# Fitting a nanobody to a cupin surface

A surface that mixes greasy side chains with polar and charged ones sets a binder two chemical tasks: cover the nonpolar parts closely, and find partners for any polar groups stripped of their water. That is the problem on this cupin type-2 domain-containing protein from Corynebacterium, where hydrophobic strand residues lie beside loops bearing histidine, aspartate and arginine.

Target sequence: MSFHDVIAAAPAPVDGDGPAVQRLQTADGVNLIAMRFRAGQSLPDHRAAHPILVQCMEGRVRFSVGDRTETLTPGRVAHLPSMVPHRVDADEDSVFLLSMLT

Starting nanobody: QVQLQESGGGVVGPGGSLRLACAFSGRIRGKQYMAWFRQTPGEERDFVAAIDLDDGSPSYGDFVEGRFTITRDNAKNTVNLQMNFLKPEDTADYYCAAFEPTYFILRNEYWGQGTQVTVSS

Modelled complex:
Amino acid sequence: MSFHDVIAAAPAPVDGDGPAVQRLQTADGVNLIAMRFRAGQSLPDHRAAHPILVQCMEGRVRFSVGDRTETLTPGRVAHLPSMVPHRVDADEDSVFLLSMLT
Amino acid sequence: QVQLQESGGGVVGPGGSLRLACAFSGRIRGKQYMAWFRQTPGEERDFVAAIDLDDGSPSYGDFVEGRFTITRDNAKNTVNLQMNFLKPEDTADYYCAAFEPTYFILRNEYWGQGTQVTVSS
């Protein structure tokens, strides 16, 4: 069993266009990655090699796939298949959890 | 620099099979993903299959429906796509691609020239 307090474990914010990133776990079929965004930071279009679940643990981010954009705030989960391009844009200081299903 | 060369495209009847090959060179040290995409004129490239060159784990686009199999031969620096039960809607240009991971994100994309697959009725 592993336990993660994602907000507390998320790394300190960094300067620049993108978030601070910290791997929390690599284990049995899932990789957990925490990210800390300052408002205005983004991850521009990219792909993941595996299916992902994404959640905003604190704050507000926009999650975009093609022309579709969904606002993620706590309580919402998005699923994306492998190799689909997507981007993340933070509207507020945010903590974001990526669960990669390996 | 990664260089990619596809081969094995051609014309086949519905229900037929083709085997595509992608020879690659300039492999970067570390983990690398190889993939096949396809494209019809006027549309974006659709994901077909990917394979992790390190552990051989494959993944597939939904439309594949178990009909295609991606494999690797790291000794020969090739990946192959076995395509079975081909349908006319599989007609497309097929591209080999290589992705260099940065942490958990696939960036630094490299693309081959493509090989045409035509499934005629």

All structures and outcomes here are computed predictions, untested by experiment. Numbering is sequential along each chain, with no antibody scheme applied, and every edit is in the binder. The starting nanobody, which the model cannot place reliably on the target, is the first lead, and each variant is made from and compared with the current lead.

## Y33R and F104Y

After Y33R in CDR1 and F104Y in CDR3, the predicted affinity is lower. One edit trades an aromatic ring for a positive charge, and the other adds a hydroxyl to a nonpolar ring. Neither design has a dependable pose, so contacts cannot explain the loss. The starting sequence stays.

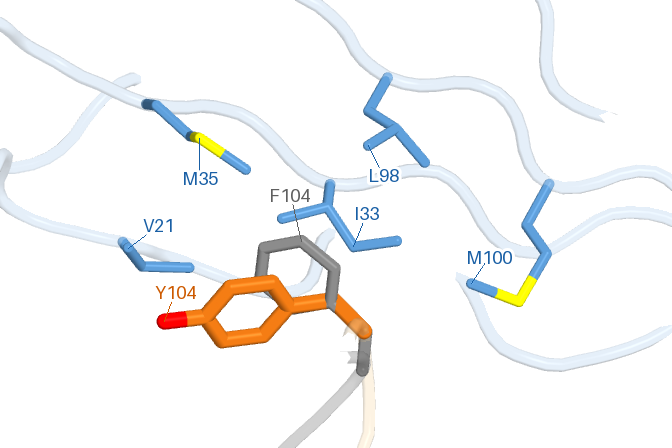
F104Y near target V21, I33, M35, L98 and M100, with the old side chain gray, the new one orange and target residues blue. These views use one predicted model apiece and draw its polar contacts as dashes; the discussion ignores those that don't recur across predictions.

## Y33N and Y103I

It seems that Y33N in CDR1 and Y103I in CDR3 are together unfavorable to predicted binding. Each replaces a tyrosine with something smaller, an amide in one case and a branched hydrocarbon in the other. The placement is still too uncertain to interpret, and both edits are dropped.

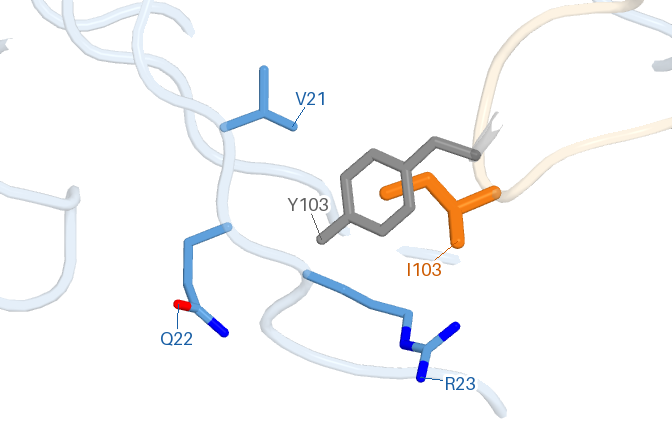
Y103I with target V21, Q22 and R23.

## I105M

The binder is changed by I105M in CDR3, and what follows for predicted binding is enhancement. A credible pose now appears, with M105 lying against target L43 and H46. Methionine is unbranched and flexible, so it probably reaches along this surface more easily than isoleucine. This variant becomes the current lead.

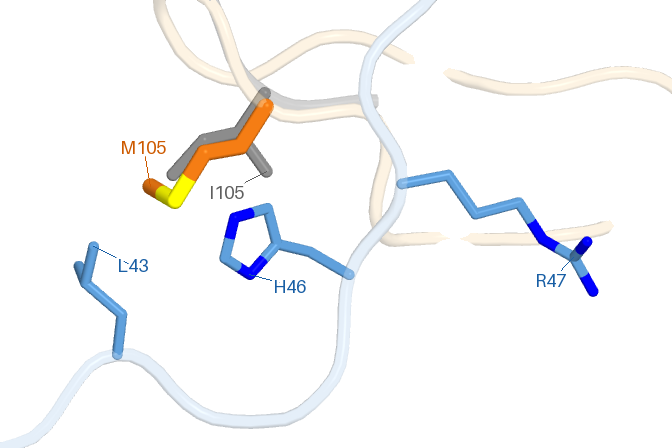
I105M with target L43, H46 and R47.

## A35V, F99E and E109A

After A35V in CDR1, with F99E and E109A in CDR3, the modelled affinity is much lower. In the current lead, binder A35 grazes target M83, F99 rests on target R47 and M83, and E109 forms a salt bridge with that arginine. The variant loses its defined pose. Added bulk, a lost ring and a lost charge pair could each contribute, and none of the edits is kept.

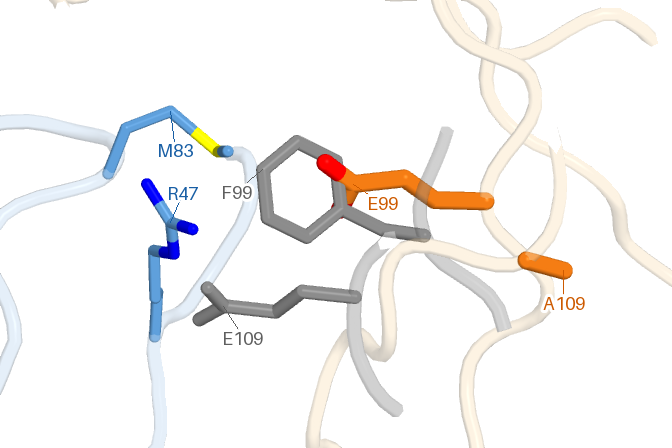
F99E and E109A with target R47 and M83.

## F99G

On its own, F99G appears strongly unfavorable to predicted binding. Glycine removes the ring that covers target R47 and M83, and the model can no longer place the binder. Phenylalanine offers a broad face to both arginine and methionine, and glycine may also loosen the base of CDR3. F99 stays.

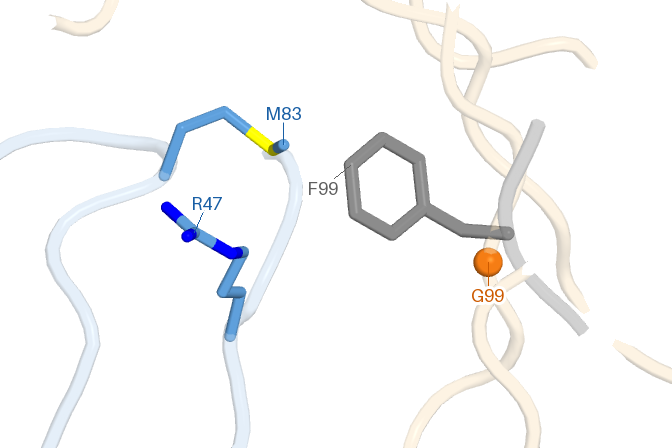
F99G with target R47 and M83.

## F104I and E109D

With F104I and E109D in CDR3, the expected result is a severe impairment of binding. Binder F104 spans the hydrophobic strand patch of target V21, I33, M35 and L98, while E109 pairs with target R47. Both edits preserve the general chemistry but shorten the reach, and the pose becomes unreliable. Fit seems to matter at one position or both, and the current lead stands.

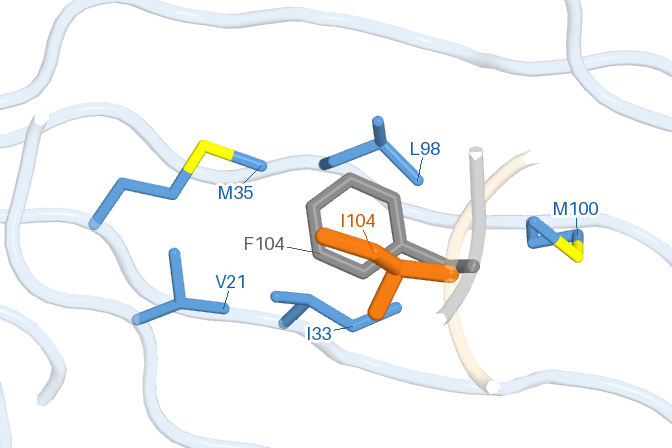
F104I with target V21, I33, M35, L98 and M100.

## M105K, L106H and E109Q

After M105K, L106H and E109Q in CDR3, the computed affinity falls sharply. In the current lead, M105 touches target L43 and H46. L106 lies against target R47, A49 and M83 and makes a backbone-to-backbone hydrogen bond with the arginine. The edits make two nonpolar positions polar and neutralize the salt-bridging glutamate. No clear pose survives, the blame cannot be divided, and all are discarded.

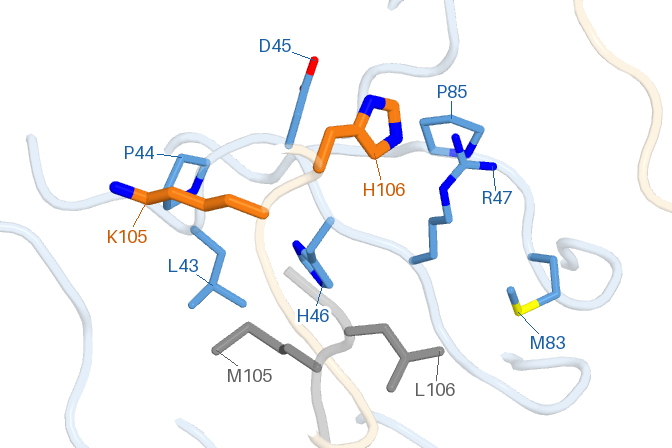
L106H and M105K, laid onto the earlier design's pose, with target L43, P44, D45, H46, R47, M83 and P85.

## R29S and S57D

Together, R29S in CDR1 and S57D in CDR2 seem favorable to predicted binding. Neither original residue holds a steady contact, nor does the new S29. D57, however, hydrogen-bonds to target H50, and binder S59 gains a hydrogen bond to the backbone of target A49. A carboxylate is a good partner for histidine and plausibly anchors CDR2, though R29S may contribute too. Both edits are carried forward.

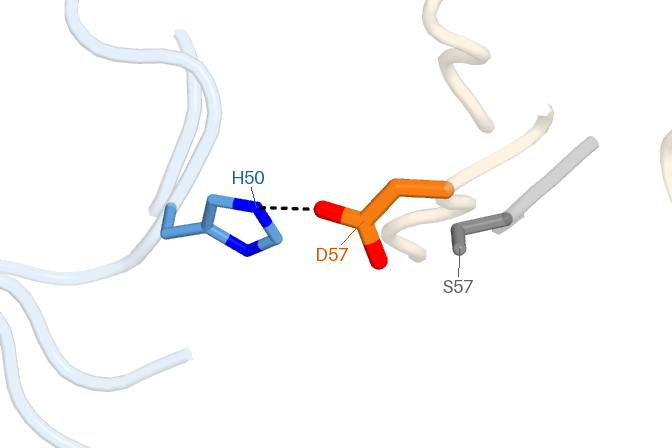
S57D with target H50.

## L106N

The single CDR3 edit L106N brings a large impairment of modelled binding. Asparagine is near leucine in size and has the same backbone groups, yet the pose dissolves. The likely cause is a polar amide where leucine sat against target A49, M83 and the side of R47. Leucine is retained.

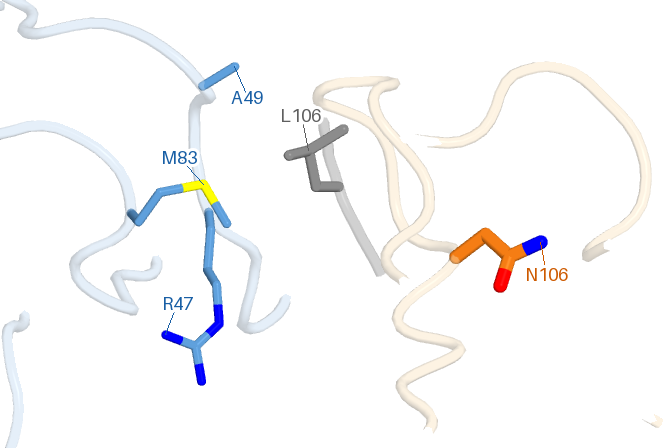
L106N, laid onto the earlier design's pose, with target R47, A49 and M83.

## A35H

After A35H in CDR1, the predicted affinity is far lower. Binder A35 only brushes target M83, but with histidine there the model finds no trustworthy placement. A light contact need not mean spare room: the ring probably crowds the interface or the binder's own neighboring residues, which would also fit the earlier variant containing A35V. Alanine stays.

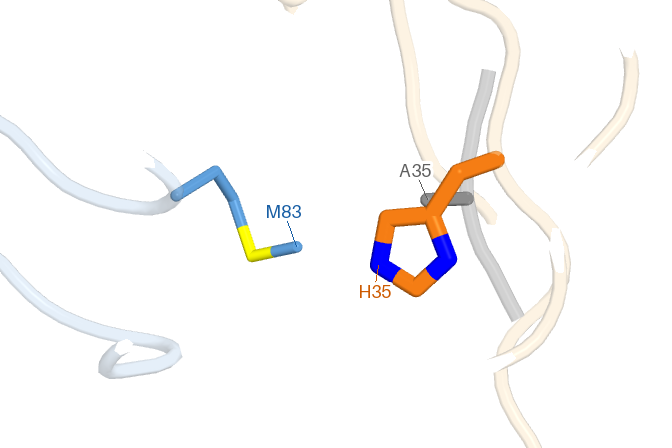
A35H with target M83.

## D57G and L106V

It seems that D57G in CDR2 and L106V in CDR3 are jointly unfavorable to predicted binding. V106 keeps leucine's backbone hydrogen bond and its contacts with target R47, A49 and M83. G57 loses the bond to target H50, and binder S59 loses its bond to target A49.

Elsewhere, binder F104 slips off target L98 and M105 off target L43, while binder Y103 picks up target I33. The lost CDR2 bonds are a reasonable explanation, but the shorter valine may also shift CDR3. Neither edit is kept.

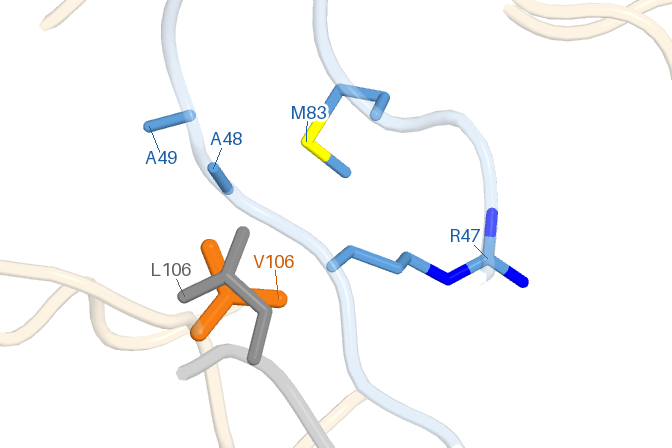
L106V with target R47, A48, A49 and M83.

## F99G and M105Q

The binder is changed by F99G and M105Q in CDR3, and predicted binding is heavily impaired. The ring over target R47 and M83 is gone, an amide replaces the methionine beside target L43 and H46, and the pose is lost. F99G did as much alone in an earlier lead, so we learn little about glutamine. The current lead is unchanged.

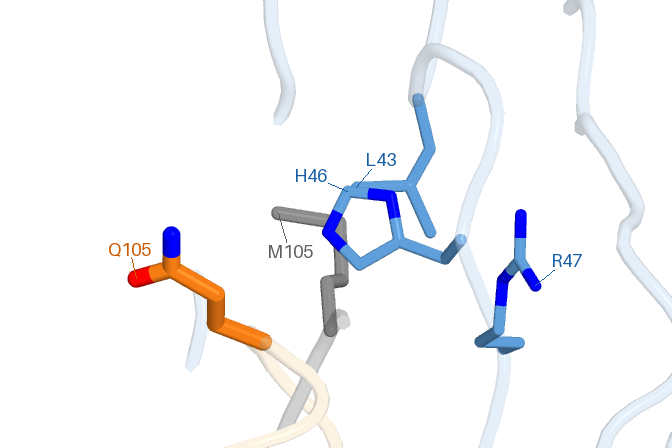
M105Q with target L43, H46 and R47.

## Y33V

After Y33V in CDR1, the modelled affinity is higher. Binder Y33 leans on target A49, whereas valine makes no lasting contact. The contacts do not explain the gain, although they suggest the ring is dispensable in this design. The variant becomes the current lead.

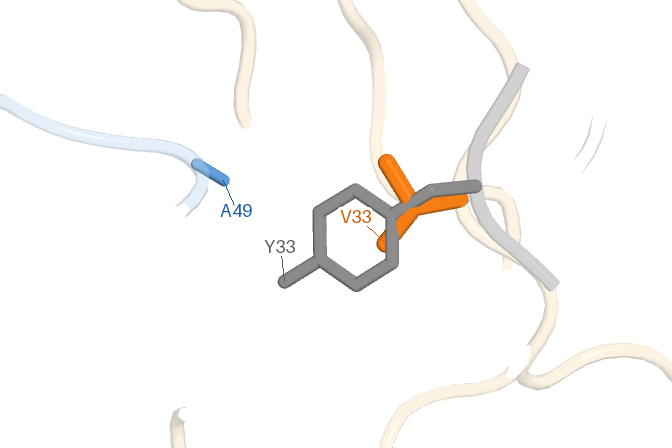
Y33V with target A49.

## P58T and E100R

P58T in CDR2 and E100R in CDR3 together appear favorable to predicted binding. Threonine just skims target H50, as proline did, and binder position 100 has no steady contact with either charge. The effect may be indirect, through backbone freedom or overall charge. Both edits go forward.

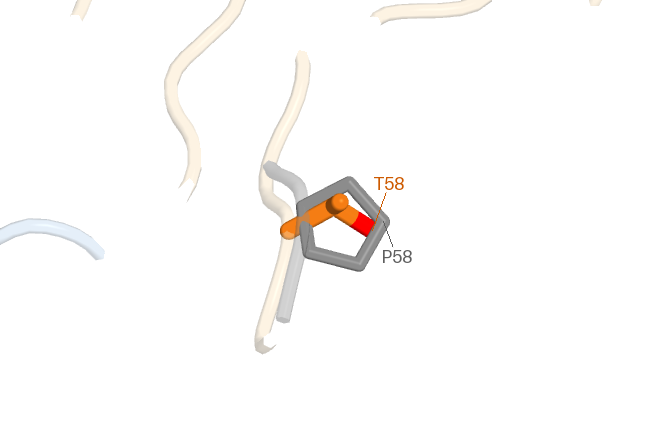
P58T, with no target residue close enough to draw.

## R107V

With R107V in CDR3, there is no net effect on expected binding. Arginine lies against target H46, while valine only just reaches it. That side-chain contact apparently contributes little here. With nothing gained, the current lead keeps R107.

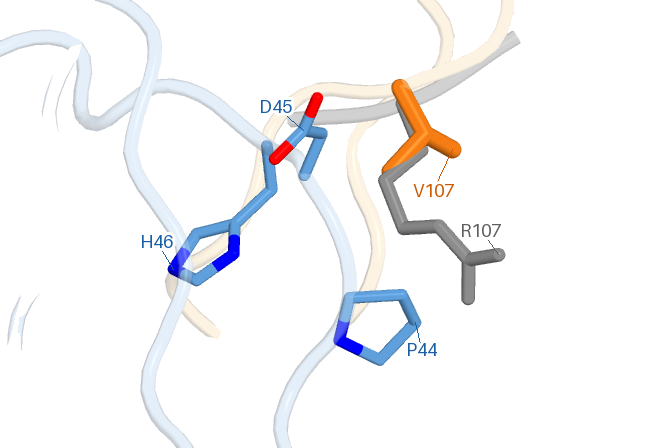
R107V with target P44, D45 and H46.

## D54N and T102I

After D54N in CDR2 and T102I in CDR3, the computed affinity is higher. The first removes a negative charge and the second replaces a hydroxyl with hydrocarbon. Neither position touches the target steadily before or after, so the contacts offer no reason for the gain. Both join the current lead.

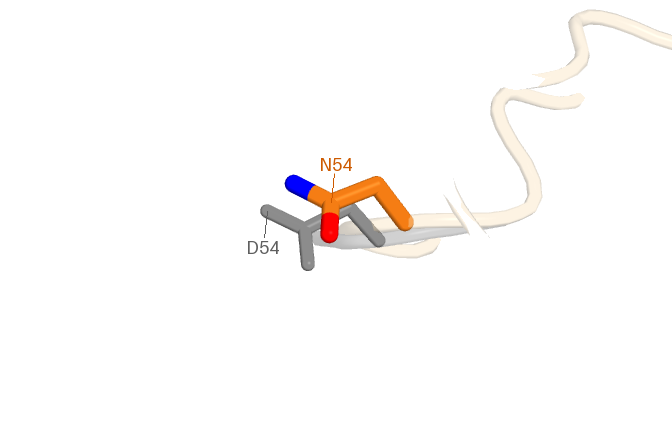
D54N, with no target residue close enough to draw.

## T58I and F104R

It seems that T58I in CDR2 and F104R in CDR3 are together unfavorable to predicted binding. Position 58 still only grazes target H50. Binder F104 covers target V21, I33, M35, L43 and L98, whereas arginine touches target I33 and M100 and brings its positive charge close to target R23.

Binder D57 and S59 settle against target H50, but R107 loses a hydrogen bond to the backbone of target D45. Poorer hydrophobic cover and charge repulsion are the likeliest causes, though F104R is not tested alone. Both edits are dropped.

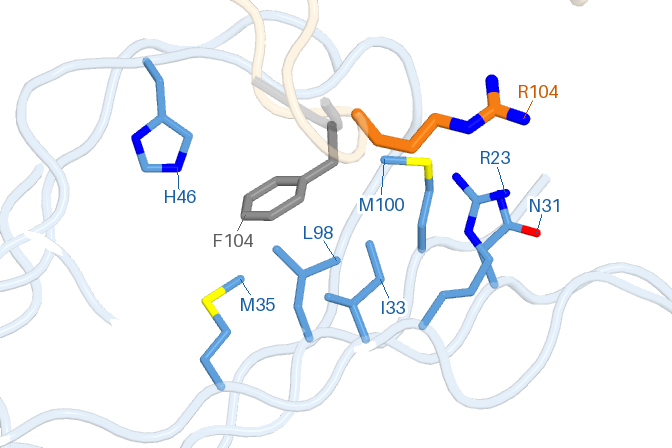
F104R with target R23, N31, I33, M35, H46, L98 and M100.

## V33Y, P101Q and Y103G

The binder is changed by V33Y in CDR1, with P101Q and Y103G in CDR3, and predicted binding is enhanced. The restored tyrosine meets target A49 again, while binder positions 101 and 103 have no steady contact before or after. Binder S59 gains a hydrogen bond to target S82, and M105 leaves target L43.

Since removing this tyrosine helped earlier, its return cannot simply be credited. The other edits may let CDR3 relax and change what suits position 33. All three are kept.

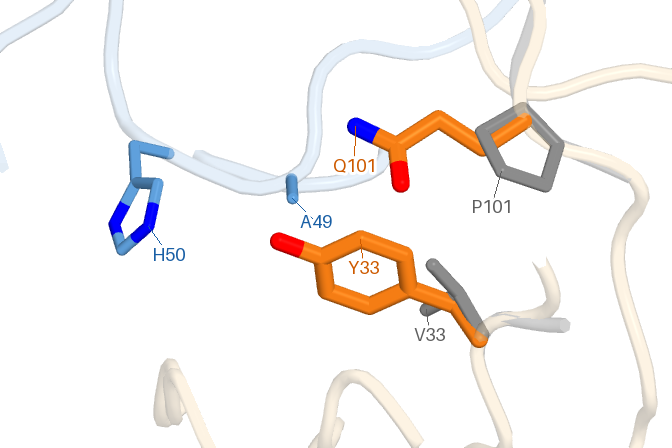
V33Y and P101Q with target A49 and H50.

## The resulting design

That last variant is the best of the run, with a confidently modelled interface and far better predicted binding than the start. It carries R29S, D54N, S57D, P58T, E100R, P101Q, T102I, Y103G and I105M.

Final nanobody: QVQLQESGGGVVGPGGSLRLACAFSGRISGKQYMAWFRQTPGEERDFVAAIDLNDGDTSYGDFVEGRFTITRDNAKNTVNLQMNFLKPEDTADYYCAAFRQIGFMLRNEYWGQGTQVTVSS

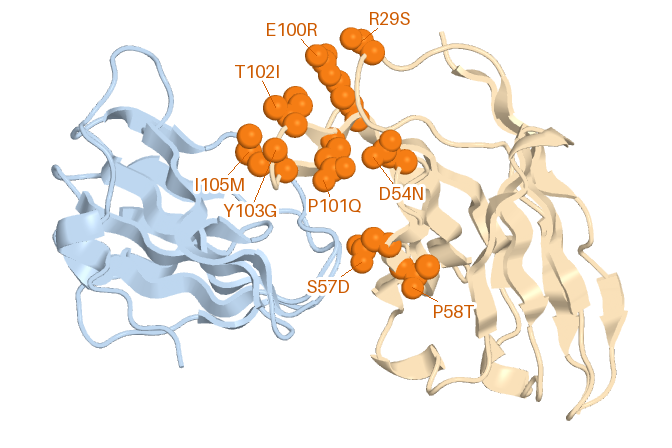
The whole final complex, with the target pale blue, the binder pale orange and side chains that differ from the start as orange spheres.

## What this target wants

The predictions favor a hydrophobic CDR3 that bridges the strands and the neighboring loop. Binder F104 supplies a broad nonpolar ring for target V21, I33, M35, L43 and L98, and the flexible M105 lies against target H46. Binder F99 and L106 cover target R47 and M83, calling for an aromatic and an aliphatic side chain respectively. Framework F37 and F47 of the binder add further cover for target M83.

Around that core, the favored designs pair polar groups. Binder L106 bonds to the backbone of target R47, and E109 meets that arginine's charge, although the glutamate is never tested alone. Binder D57 offers an acceptor to target H50, and the small, polar S59 bonds to target S82 and the A49 backbone. Binder positions 33 and 107 look more tolerant, and several gains come from positions with no steady contact.

The predictions argue most directly against removing the ring at binder position 99, putting a polar side chain at 106 or adding bulk at 35. On the weaker evidence of combined edits, they also disfavor a smaller or positively charged residue at 104, a polar one at 105, and shortening or neutralizing E109.